The starting design was an antibody Fv that sat across helices and loops of a bacterial PIN domain-containing protein. Nothing was measured in the laboratory: the structures and outcomes described here were all computed.

Target sequence: MKFLLDTQAFLWFVLNDRLLSQVACDLIVDPLNDILLSPASYWEIAIKVSIGKYQIPGNFETWMEHQIQVNELEILPIKVAHAAAIVTLPFHHKDPFDRLLVAQALTEKIPIVSVDAVLDNYAVTRDW

Starting design: VH: EVTLKESGPALVKPTQTLTLTCTFSGFPSSEKGLGFGWIRQPPGKALEWLANIGSYVLKDYNPSLKNRLTISKDTSKNQVVLTMTNMDPVDTATYYCARIQKSVLDVWGQGTMVTVSS VL: DIQMTQSPSSLSASVGDRVTITCLASEDVGFFLAWYQQKPGKAPKLLIYAADKLASGVPSRFSGSGSGTDYTLTISSLQPEDFATYYCQQYLSSSPTFGGGTKVEIK

Backbone model:
């Protein structure tokens, strides 16, 4: 089954953070699941690193490529349809990265792995 | 059914370069699931990880083996190759290749014994 | 590198016994822990991944538990085919490391 990670779930998983829920961990490690990562997530992380709001181990490109490969994450490309879905998306979230993740999940009809209960105000399935 | 088989010399002299080949079969045609690792085990001793190669070109090496290792993959030949330079009698071991799935070694080859002696 | 310390290094047990093997990591490895079984003259076989998940085809008498730095492999009722050496492995870092092994022998 396919699941889209939100940015925070990705970070908690790869950084071994105890704030990752057991449900999220079980979904990510299950070899039968395809775990998807949006470019919006590593773009958001890169921005936060560039402005000094966040730190990651070592070189960003090397570290990010390593995490994608070792965890067998599939990249979910951003399509025009995903951007178009944002045009009518209610403003339960104002963060453009979270809004794009929701738009992708809705358009592709896949669950999102996220701690953020605000996402329940959308017609997206949220696992946590 | 995924299978792996190691091949290479049974006997190597000190200072020579060891080349081991892992031939794999039963994999899907996609690049997904084409990660492999090499592990060795000296007689009567614990397992020691040597190197990993990911689905593309990501490679990780055991840092204690200081540039003695090279791993490569040729999917057109269904092969993973490990090269280890400057062999020494302490490198005598059974060498295994294994498939990596989500960072775990879930399918192993039968192993090949390599003896290093003059 | 993250060091993995197994204890005991060997144990003797009878068929039907409950066996417990301990693995201690030098730092928090979270869910990134696996257990392998190796019978004499054979390749290792994956038993447990993600600290407590059974690999495909592994009997339910095997279980993994623990978190942080302390991990345990349990065999609830030892069978004749379970006499083997067991290894833990952390795979959190890009340099995975194995424990020293625990040999389970016939008493």
């Amino acid at each position: 089954m396919k699941f889209l990670l939100d940015t925070q779930a990705f970070l908690w998983f790869v950084l071994n953070d105890r704030l990752l829920s057991q449900v999220a961990c079980d979904l990510i490690v299950d070899p039968l699941n395809d775990i998807l990562l949006s470019p919006a997530s590593y773009w958001e992380i890169a921005i936060k690193v560039s402005i000094g709001k966040y730190q990651i181990p070592g070189n960003f490109e090397t570290w990010m490529e390593h995490q994608i490969q070792v965890n067998e994450l599939e990249i979910l490309p951003i399509k025009v349809a995903h951007a178009a879905a944002i045009v009518t998306l209610p403003f339960h979230h104002k963060d453009p990265f979270d809004r794009l993740l929701v738009a992708q999940a809705l358009t592709e009809k896949i669950p999102i792995v996220s701690v953020d209960a605000v996402l329940d105000n959308y017609a997206v399935t949220r696992d946590w | 059914e995924v299978t792996l088989k190691e091949s290479g010399p049974a006997l190597v002299k000190p200072t020579q370069t060891l080349t081991l080949t892992c031939t794999f079969s039963g994999f899907p045609s996609s690049e997904k699931g084409l990660g492999f690792g090499w592990i060795r085990q000296p007689p009567g001793k614990a397992l020691e990880w040597l190197a990993n190669i990911g689905s593309y070109v990501l490679k990780d090496y055991n840092p204690s083996l200081k540039n003695r290792l090279t791993i490569s993959k040729d999917t057109s030949k269904n092969q993973v190759v490990l090269t280890m330079t400057n062999m020494d009698p302490v490198d005598t071991a059974t060498y295994y290749c294994a498939r990596i799935q989500k960072s775990v070694l879930d399918v192993w080859g039968q192993g090949t014994m390599v003896t290093v002696s003059s | 590198d993250i060091q993995m310390t197994q204890s005991p290094s060997s144990l003797s047990a009878s068929v039907g016994d409950r066996v417990t093997i301990t693995c201690l990591a030098s730092e928090d490895v979270g869910f990134f822990l696996a257990w392998y079984q190796q019978k004499p003259g054979k390749a290792p076989k994956l038993l447990i991944y993600a600290a407590d998940k059974l690999a495909s085809g592994v009997p339910s008498r095997f279980s993994g538990s623990g978190s942080g730095t302390d991990y345990t492999l349990t065999i609830s009722s030892l069978q004749p085919e379970d006499f083997a050496t067991y290894y833990c492995q952390q795979y959190l870092s890009s340099s995975p490391t194995f424990g020293g092994g625990t040999k389970v022998e016939i008493k």

Residues are numbered sequentially along each chain. In CDR-H3, VH Lys102 hydrogen-bonded to the backbone of target Ile28, Asp30 and Asn33, while CDR-H2 lay against target His66 and Gln69. VL Tyr49 and Ala50 covered target Val29, VL Lys53 formed a salt bridge with target Asp26, and VL Asp28, Phe32 and Leu92 gathered around target Asn16.

Per the model, the first replacement, VH G33F, probably enhanced recognition of the target. The CDR-H1 glycine had made no steady contact, whereas the phenylalanine rested against target Glu72, presumably filling unused space. Elsewhere, VL Asp28 gained a salt bridge with target Arg18, and VH Lys32 came near the like charge of target Lys2. The replacement was kept.

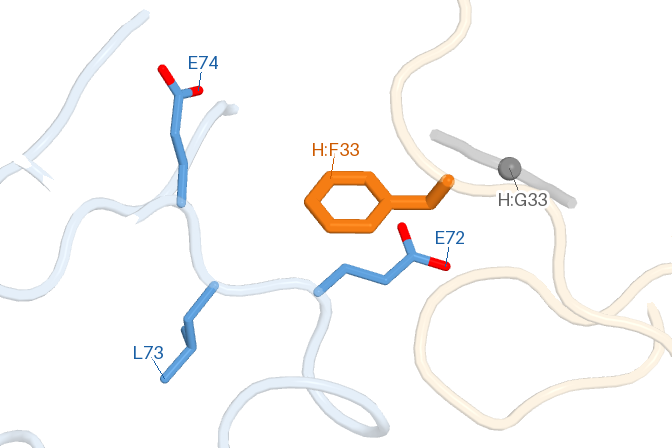
VH G33F beside target Glu72, Leu73 and Glu74, with the old residue gray, the new side chain orange and target residues blue. Throughout, dashed lines are the polar contacts of just the one model drawn; some don't hold up in repeat predictions, and the text doesn't count them.

With VH D60L and VL Y49Q, the binder was predicted to bind far worse than the best design so far. VH Asp60 had hydrogen-bonded to target His66, and the framework residue VL Tyr49 had covered the nonpolar target residues Val29 and Pro31. The variant could not be placed reliably, and this trial alone could not apportion the blame. Neither replacement was kept.

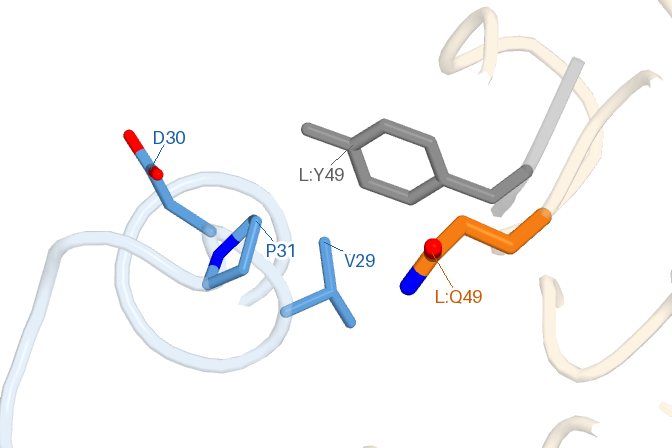
VL Y49Q beside target Val29, Asp30 and Pro31.

The model estimated that VH K102N greatly diminished binding. Besides bonding to the target backbone, the lysine had lain against target Pro31 and Glu72; with asparagine, no dependable pose emerged. A short, neutral amide probably could not stand in for a long side chain presenting a charged amine to backbone carbonyls. Lysine stayed.

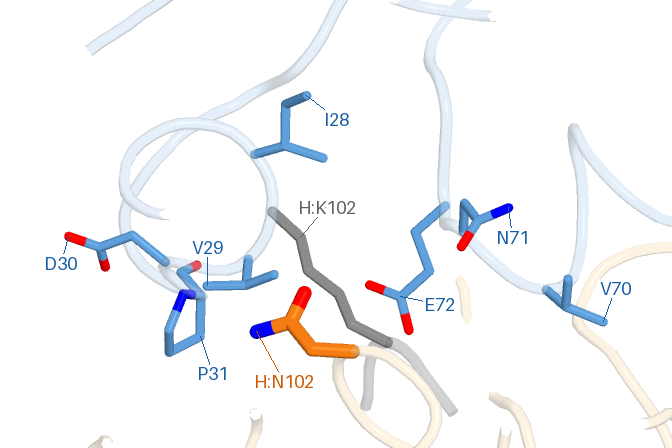
VH K102N laid onto the earlier design's pose, near target Ile28 to Pro31 and Val70 to Glu72.

Pairing VH G54Y with VH Y56K was likely beneficial for predicted binding. The glycine had only grazed target Gln69, but the new tyrosine lay against both Gln69 and Val70. VH position 56 meanwhile gave up its contact with target Gln69. CDR-H2 had in effect moved its aromatic ring, perhaps to a better seat, although the replacements were not tested separately. Both were carried forward.

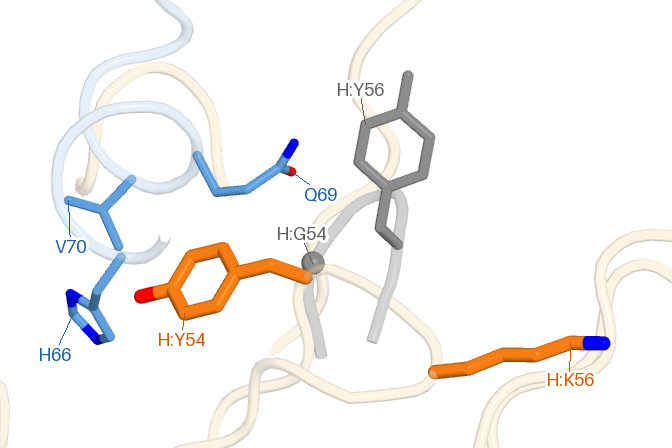
VH G54Y and Y56K beside target His66, Gln69 and Val70.

Per the model, VH D60E with VH S103Y probably impaired recognition severely. The glutamate preserved the hydrogen bond to target His66. The tyrosine exchanged the serine's hydrogen bonds to the backbone of target Val70 for contact with Val70 and Asn71, and VL Lys53 lost its packing against target Asp26. A rigid ring may have fitted poorly, but the longer acid could also have contributed. The pair was dropped.

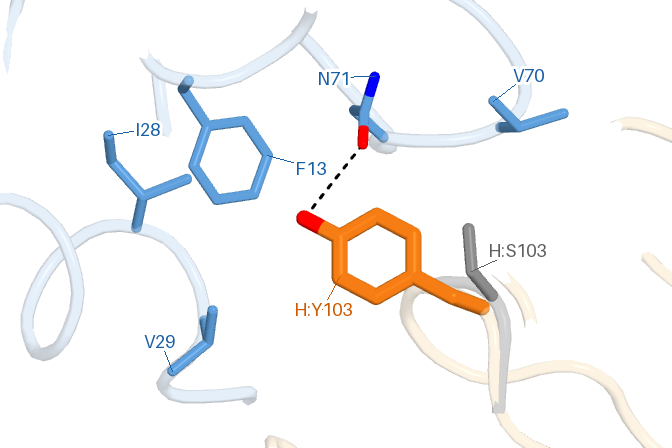
VH S103Y among target Phe13, Ile28, Val29, Val70 and Asn71.

With VH L58H, the binder was expected to bind worse. Leucine had spanned Glu65, His66 and Gln69 on a target helix, whereas histidine reached only Gln69, and VH Asp60 no longer nestled against target His66. The flat, polar ring seemed to cover this helix less well, and a new hydrogen bond from VL Asp28 to target Asn16 did not compensate. Leucine remained.

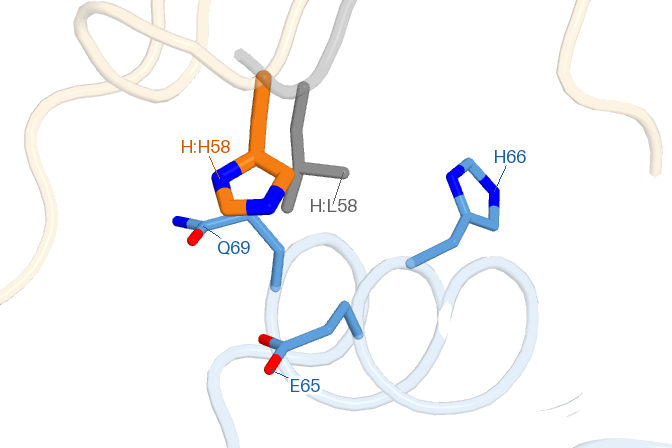
VH L58H beside target Glu65, His66 and Gln69.

The model estimated that VH F33N diminished binding. The phenylalanine, by then touching target Glu72 and Leu73, gave way to an asparagine that hydrogen-bonded to target Gln69. A polar bond formed in competition with water was apparently worth less than the ring's broad contact, so phenylalanine was retained.

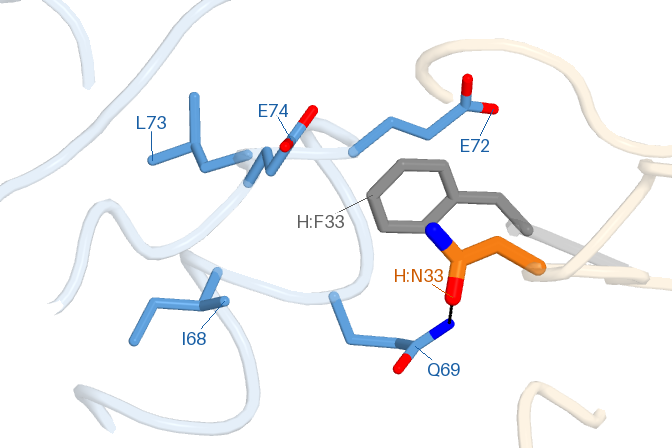
VH F33N near target Gln69, Glu72 and Leu73.

Combining VH S103R with VL F31V was likely beneficial for modelled binding. In place of the serine's bonds to the backbone of target Val70, arginine lay along that valine and hydrogen-bonded to target Asn71, as suits a flexible chain with a polar tip. VL Val31 touched target Cys25, just as the phenylalanine had. Neither could be credited alone, and both entered the best design so far.

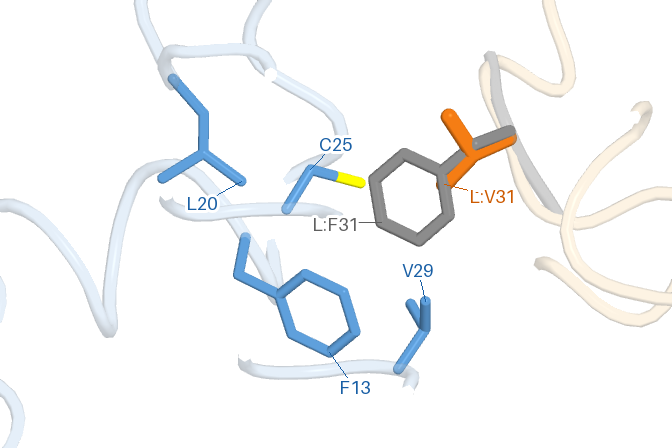
VL F31V among target Phe13, Leu20, Cys25 and Val29.

Per the model, VH Q101Y with VL Y49K probably impaired recognition greatly. VH Tyr101 kept the glutamine's contact with target Pro31, bonded to its backbone and reached target Glu72. However, VL Lys49 held only Pro31 of the target's Val29 and Pro31 patch, and VH Lys102 lost its bond to target Ile28. Both trials that removed VL Tyr49 fared badly, suggesting that its ring mattered, though neither isolated it. The pair was set aside.

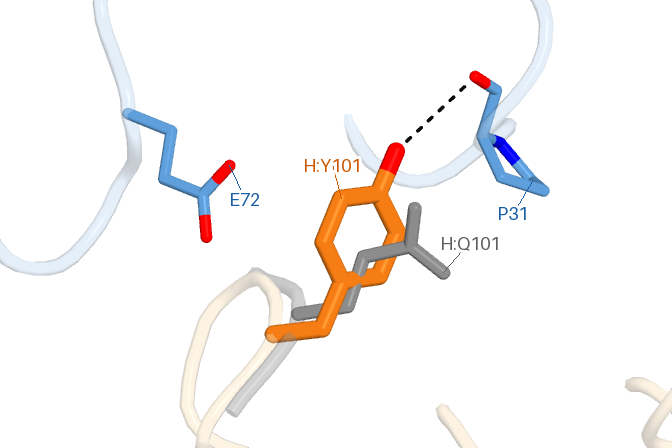
VH Q101Y beside target Pro31 and Glu72.

With VH D60L alone, the binder was predicted to bind about equally well. Leucine still leaned on target His66 without the aspartate's hydrogen bond. VH Ser55 gained a bond to target Gln69, while some packing by VH Tyr54, Leu58 and Lys102 lapsed. The aspartate stayed, but its bond seemed dispensable, which pointed to VL Y49Q as the likelier cause of the second trial's loss, albeit in a different background.

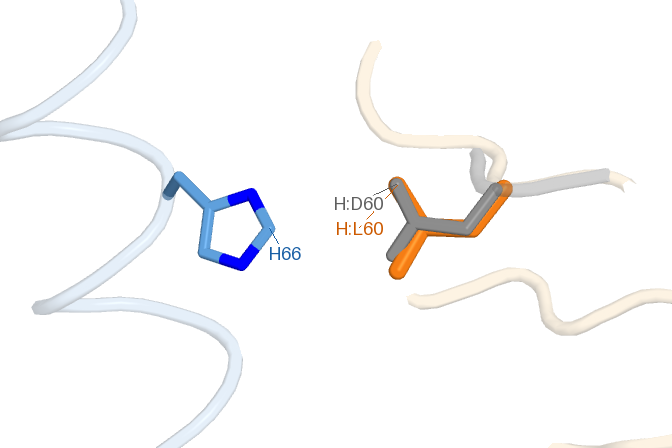
VH D60L beside target His66.

The model estimated that VH F33L with VH Y54R diminished binding. Arginine retained the tyrosine's contacts with target Gln69 and Val70, adding a hydrogen bond to the latter's backbone and a salt bridge with target Glu72. Yet leucine lost the phenylalanine's hold on that glutamate, and VH Lys32 parted from target Glu74. The losses in CDR-H1 may have outweighed the new polar contacts, and neither replacement was adopted.

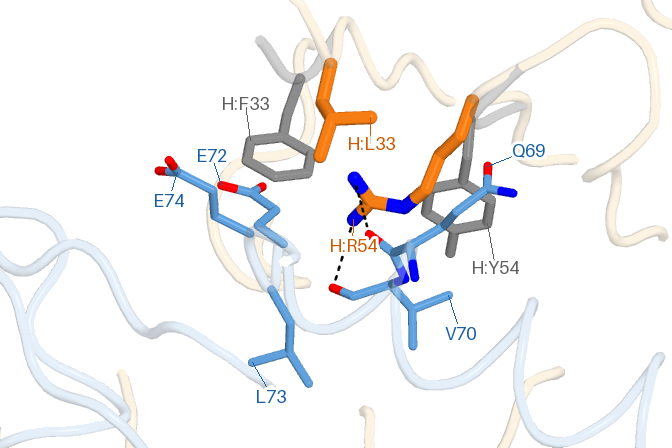
VH F33L and Y54R near target Gln69, Val70, Glu72 and Glu74.

VH K32R was likely neutral for predicted binding. Arginine still touched target Glu74, losing both the lysine's salt bridge to it and the close approach to target Lys2. The lost attraction and relieved repulsion may have roughly cancelled. Lysine was left in place.

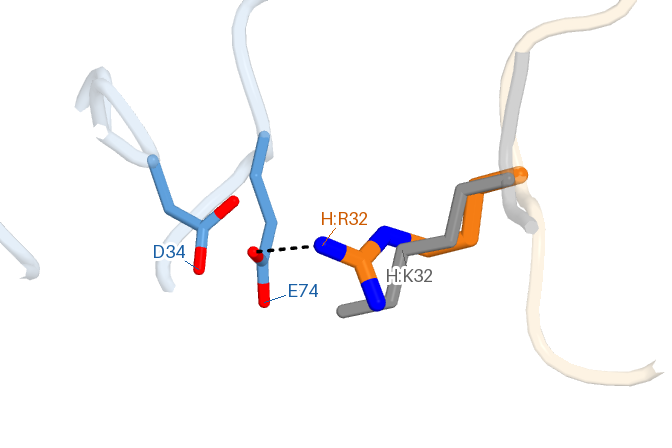
VH K32R beside target Asp34 and Glu74.

Per the model, VH K102V probably impaired recognition. Valine kept the main-chain hydrogen bond to target Glu72 and rested against target Asn71 and Glu72, but its side chain could not bond to the backbone of target Ile28, Asp30 and Asn33. As with asparagine, the loss suggested that lysine's reach and amine mattered, and lysine was retained.

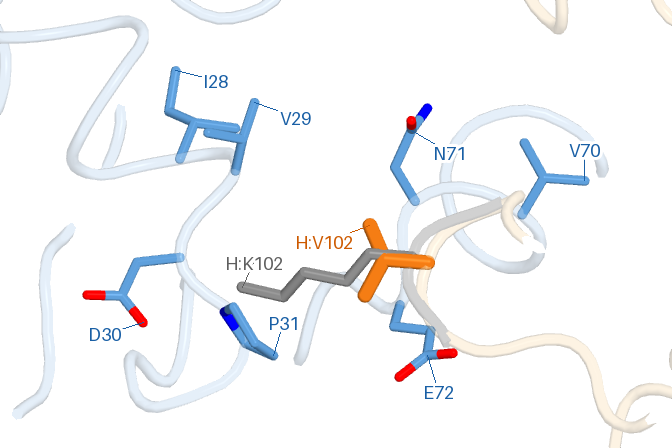
VH K102V near target Ile28 to Pro31 and Val70 to Glu72.

With VH F33N and VL G30E together, the binder was expected to bind far worse. The phenylalanine had covered target Glu72 and the glycine had just brushed target Asn16; the variant had no trustworthy pose to inspect. Since VH F33N alone had cost less in an earlier background, the glutamate plausibly added to the damage. Both were discarded.

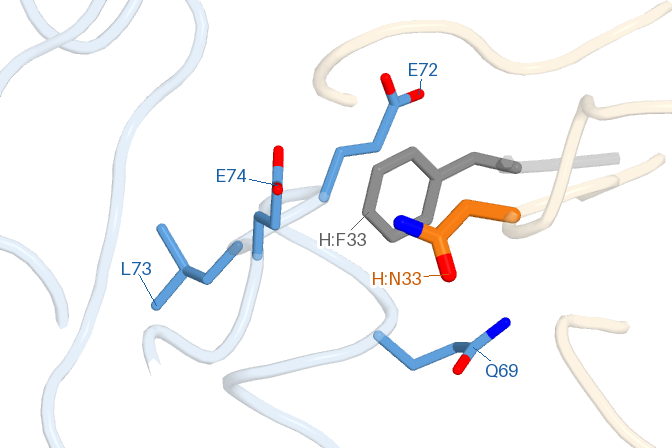
VH F33N beside target Gln69, Glu72, Leu73 and Glu74.

The model estimated that VH R103K did not appreciably change binding. Lysine lay along target Val70 as arginine had, but lacked the hydrogen bond to target Asn71. Contact through a long, flexible chain therefore seemed to matter more than that bond. Arginine remained in the best design so far.

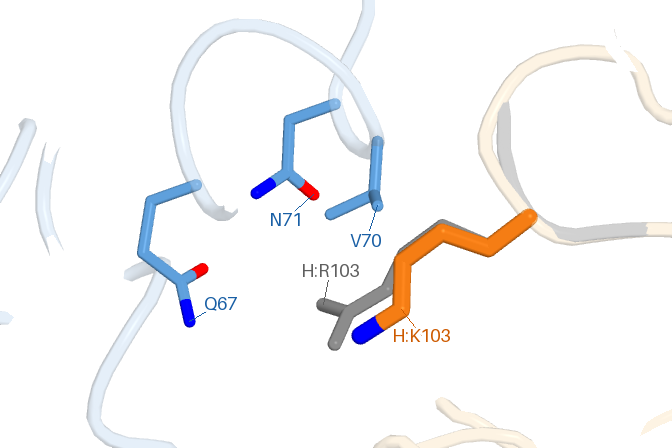
VH R103K near target Gln67, Val70 and Asn71.

VL L92V was likely neutral for computed binding. Both side chains touched target Asn16 from CDR-L3, so the smaller aliphatic group apparently sufficed. The replacement was not carried forward.

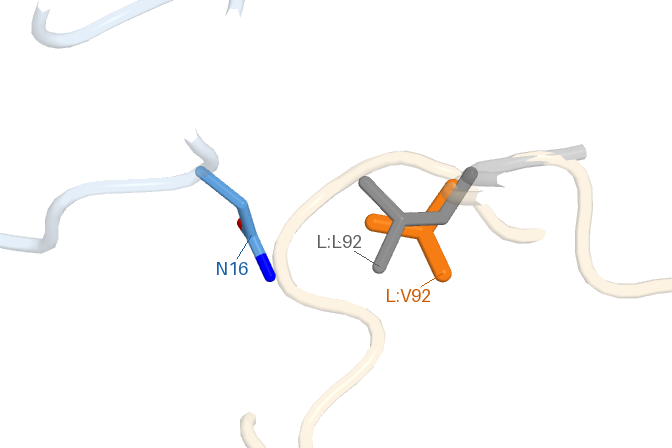
VL L92V beside target Asn16.

Per the model, VL G30H probably impaired recognition sharply. Histidine pressed against target Asn16, which glycine had scarcely reached, but VL Asp28 lost its backbone hydrogen bond to that residue, and VH Asp60 lost packing on target His66. Glycine may have supplied the room or backbone flexibility that CDR-L1 needed to sit close, and it was kept.

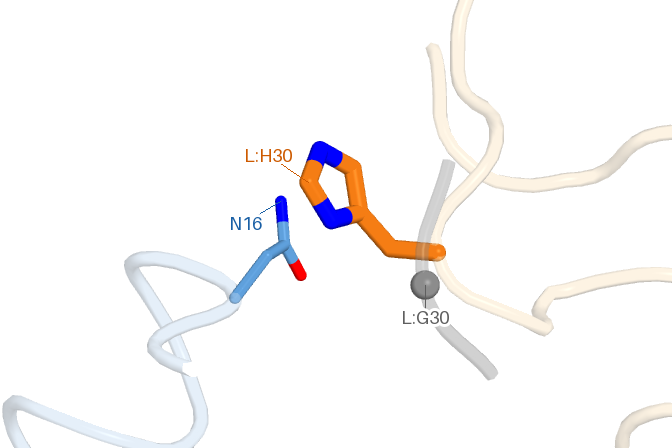
VL G30H beside target Asn16.

The best design overall came from the eighth trial and carried VH G33F, G54Y, Y56K and S103R with VL F31V. It was predicted to bind far better than the starting design, and its interface was modelled with confidence.

Final design: VH: EVTLKESGPALVKPTQTLTLTCTFSGFPSSEKFLGFGWIRQPPGKALEWLANIYSKVLKDYNPSLKNRLTISKDTSKNQVVLTMTNMDPVDTATYYCARIQKRVLDVWGQGTMVTVSS VL: DIQMTQSPSSLSASVGDRVTITCLASEDVGVFLAWYQQKPGKAPKLLIYAADKLASGVPSRFSGSGSGTDYTLTISSLQPEDFATYYCQQYLSSSPTFGGGTKVEIK

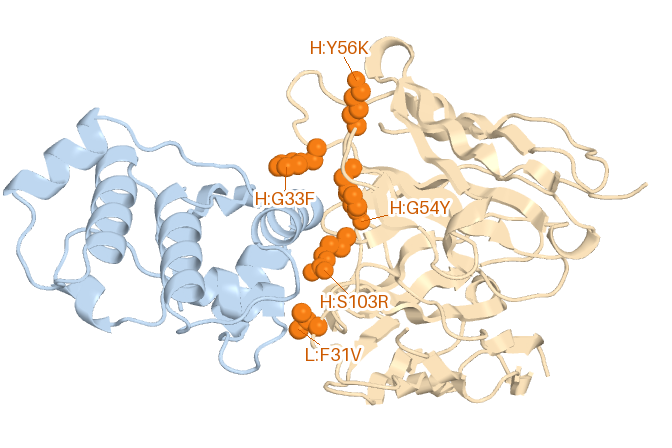
The whole final complex, with the target pale blue, the binder pale orange and side chains that differ from the start as orange spheres.

For this target, the predictions favored a lysine at VH 102 to reach the backbone of target Ile28, Asp30 and Asn33, supported by well-fitted packing groups. These were phenylalanine at VH 33 against target Glu72, leucine at VH 58 along target His66 and Gln69 and, on the evidence of paired replacements, tyrosines at VH 54 over target Gln69 and Val70 and at VL 49 over target Val29 and Pro31. Arginine or lysine served at VH 103, and glycine was preferred at VL 30. VH 32, VH 60 and VL 92 tolerated the single replacements tried.

The predictions argued against shortening VH Lys102, putting histidine at VH 58, adding bulk at VL 30 and removing the ring at VH 33. Less certainly, they also disfavored losing the ring at VL 49 or introducing one at VH 103. An added hydrogen bond or salt bridge generally did not repay the loss of established packing.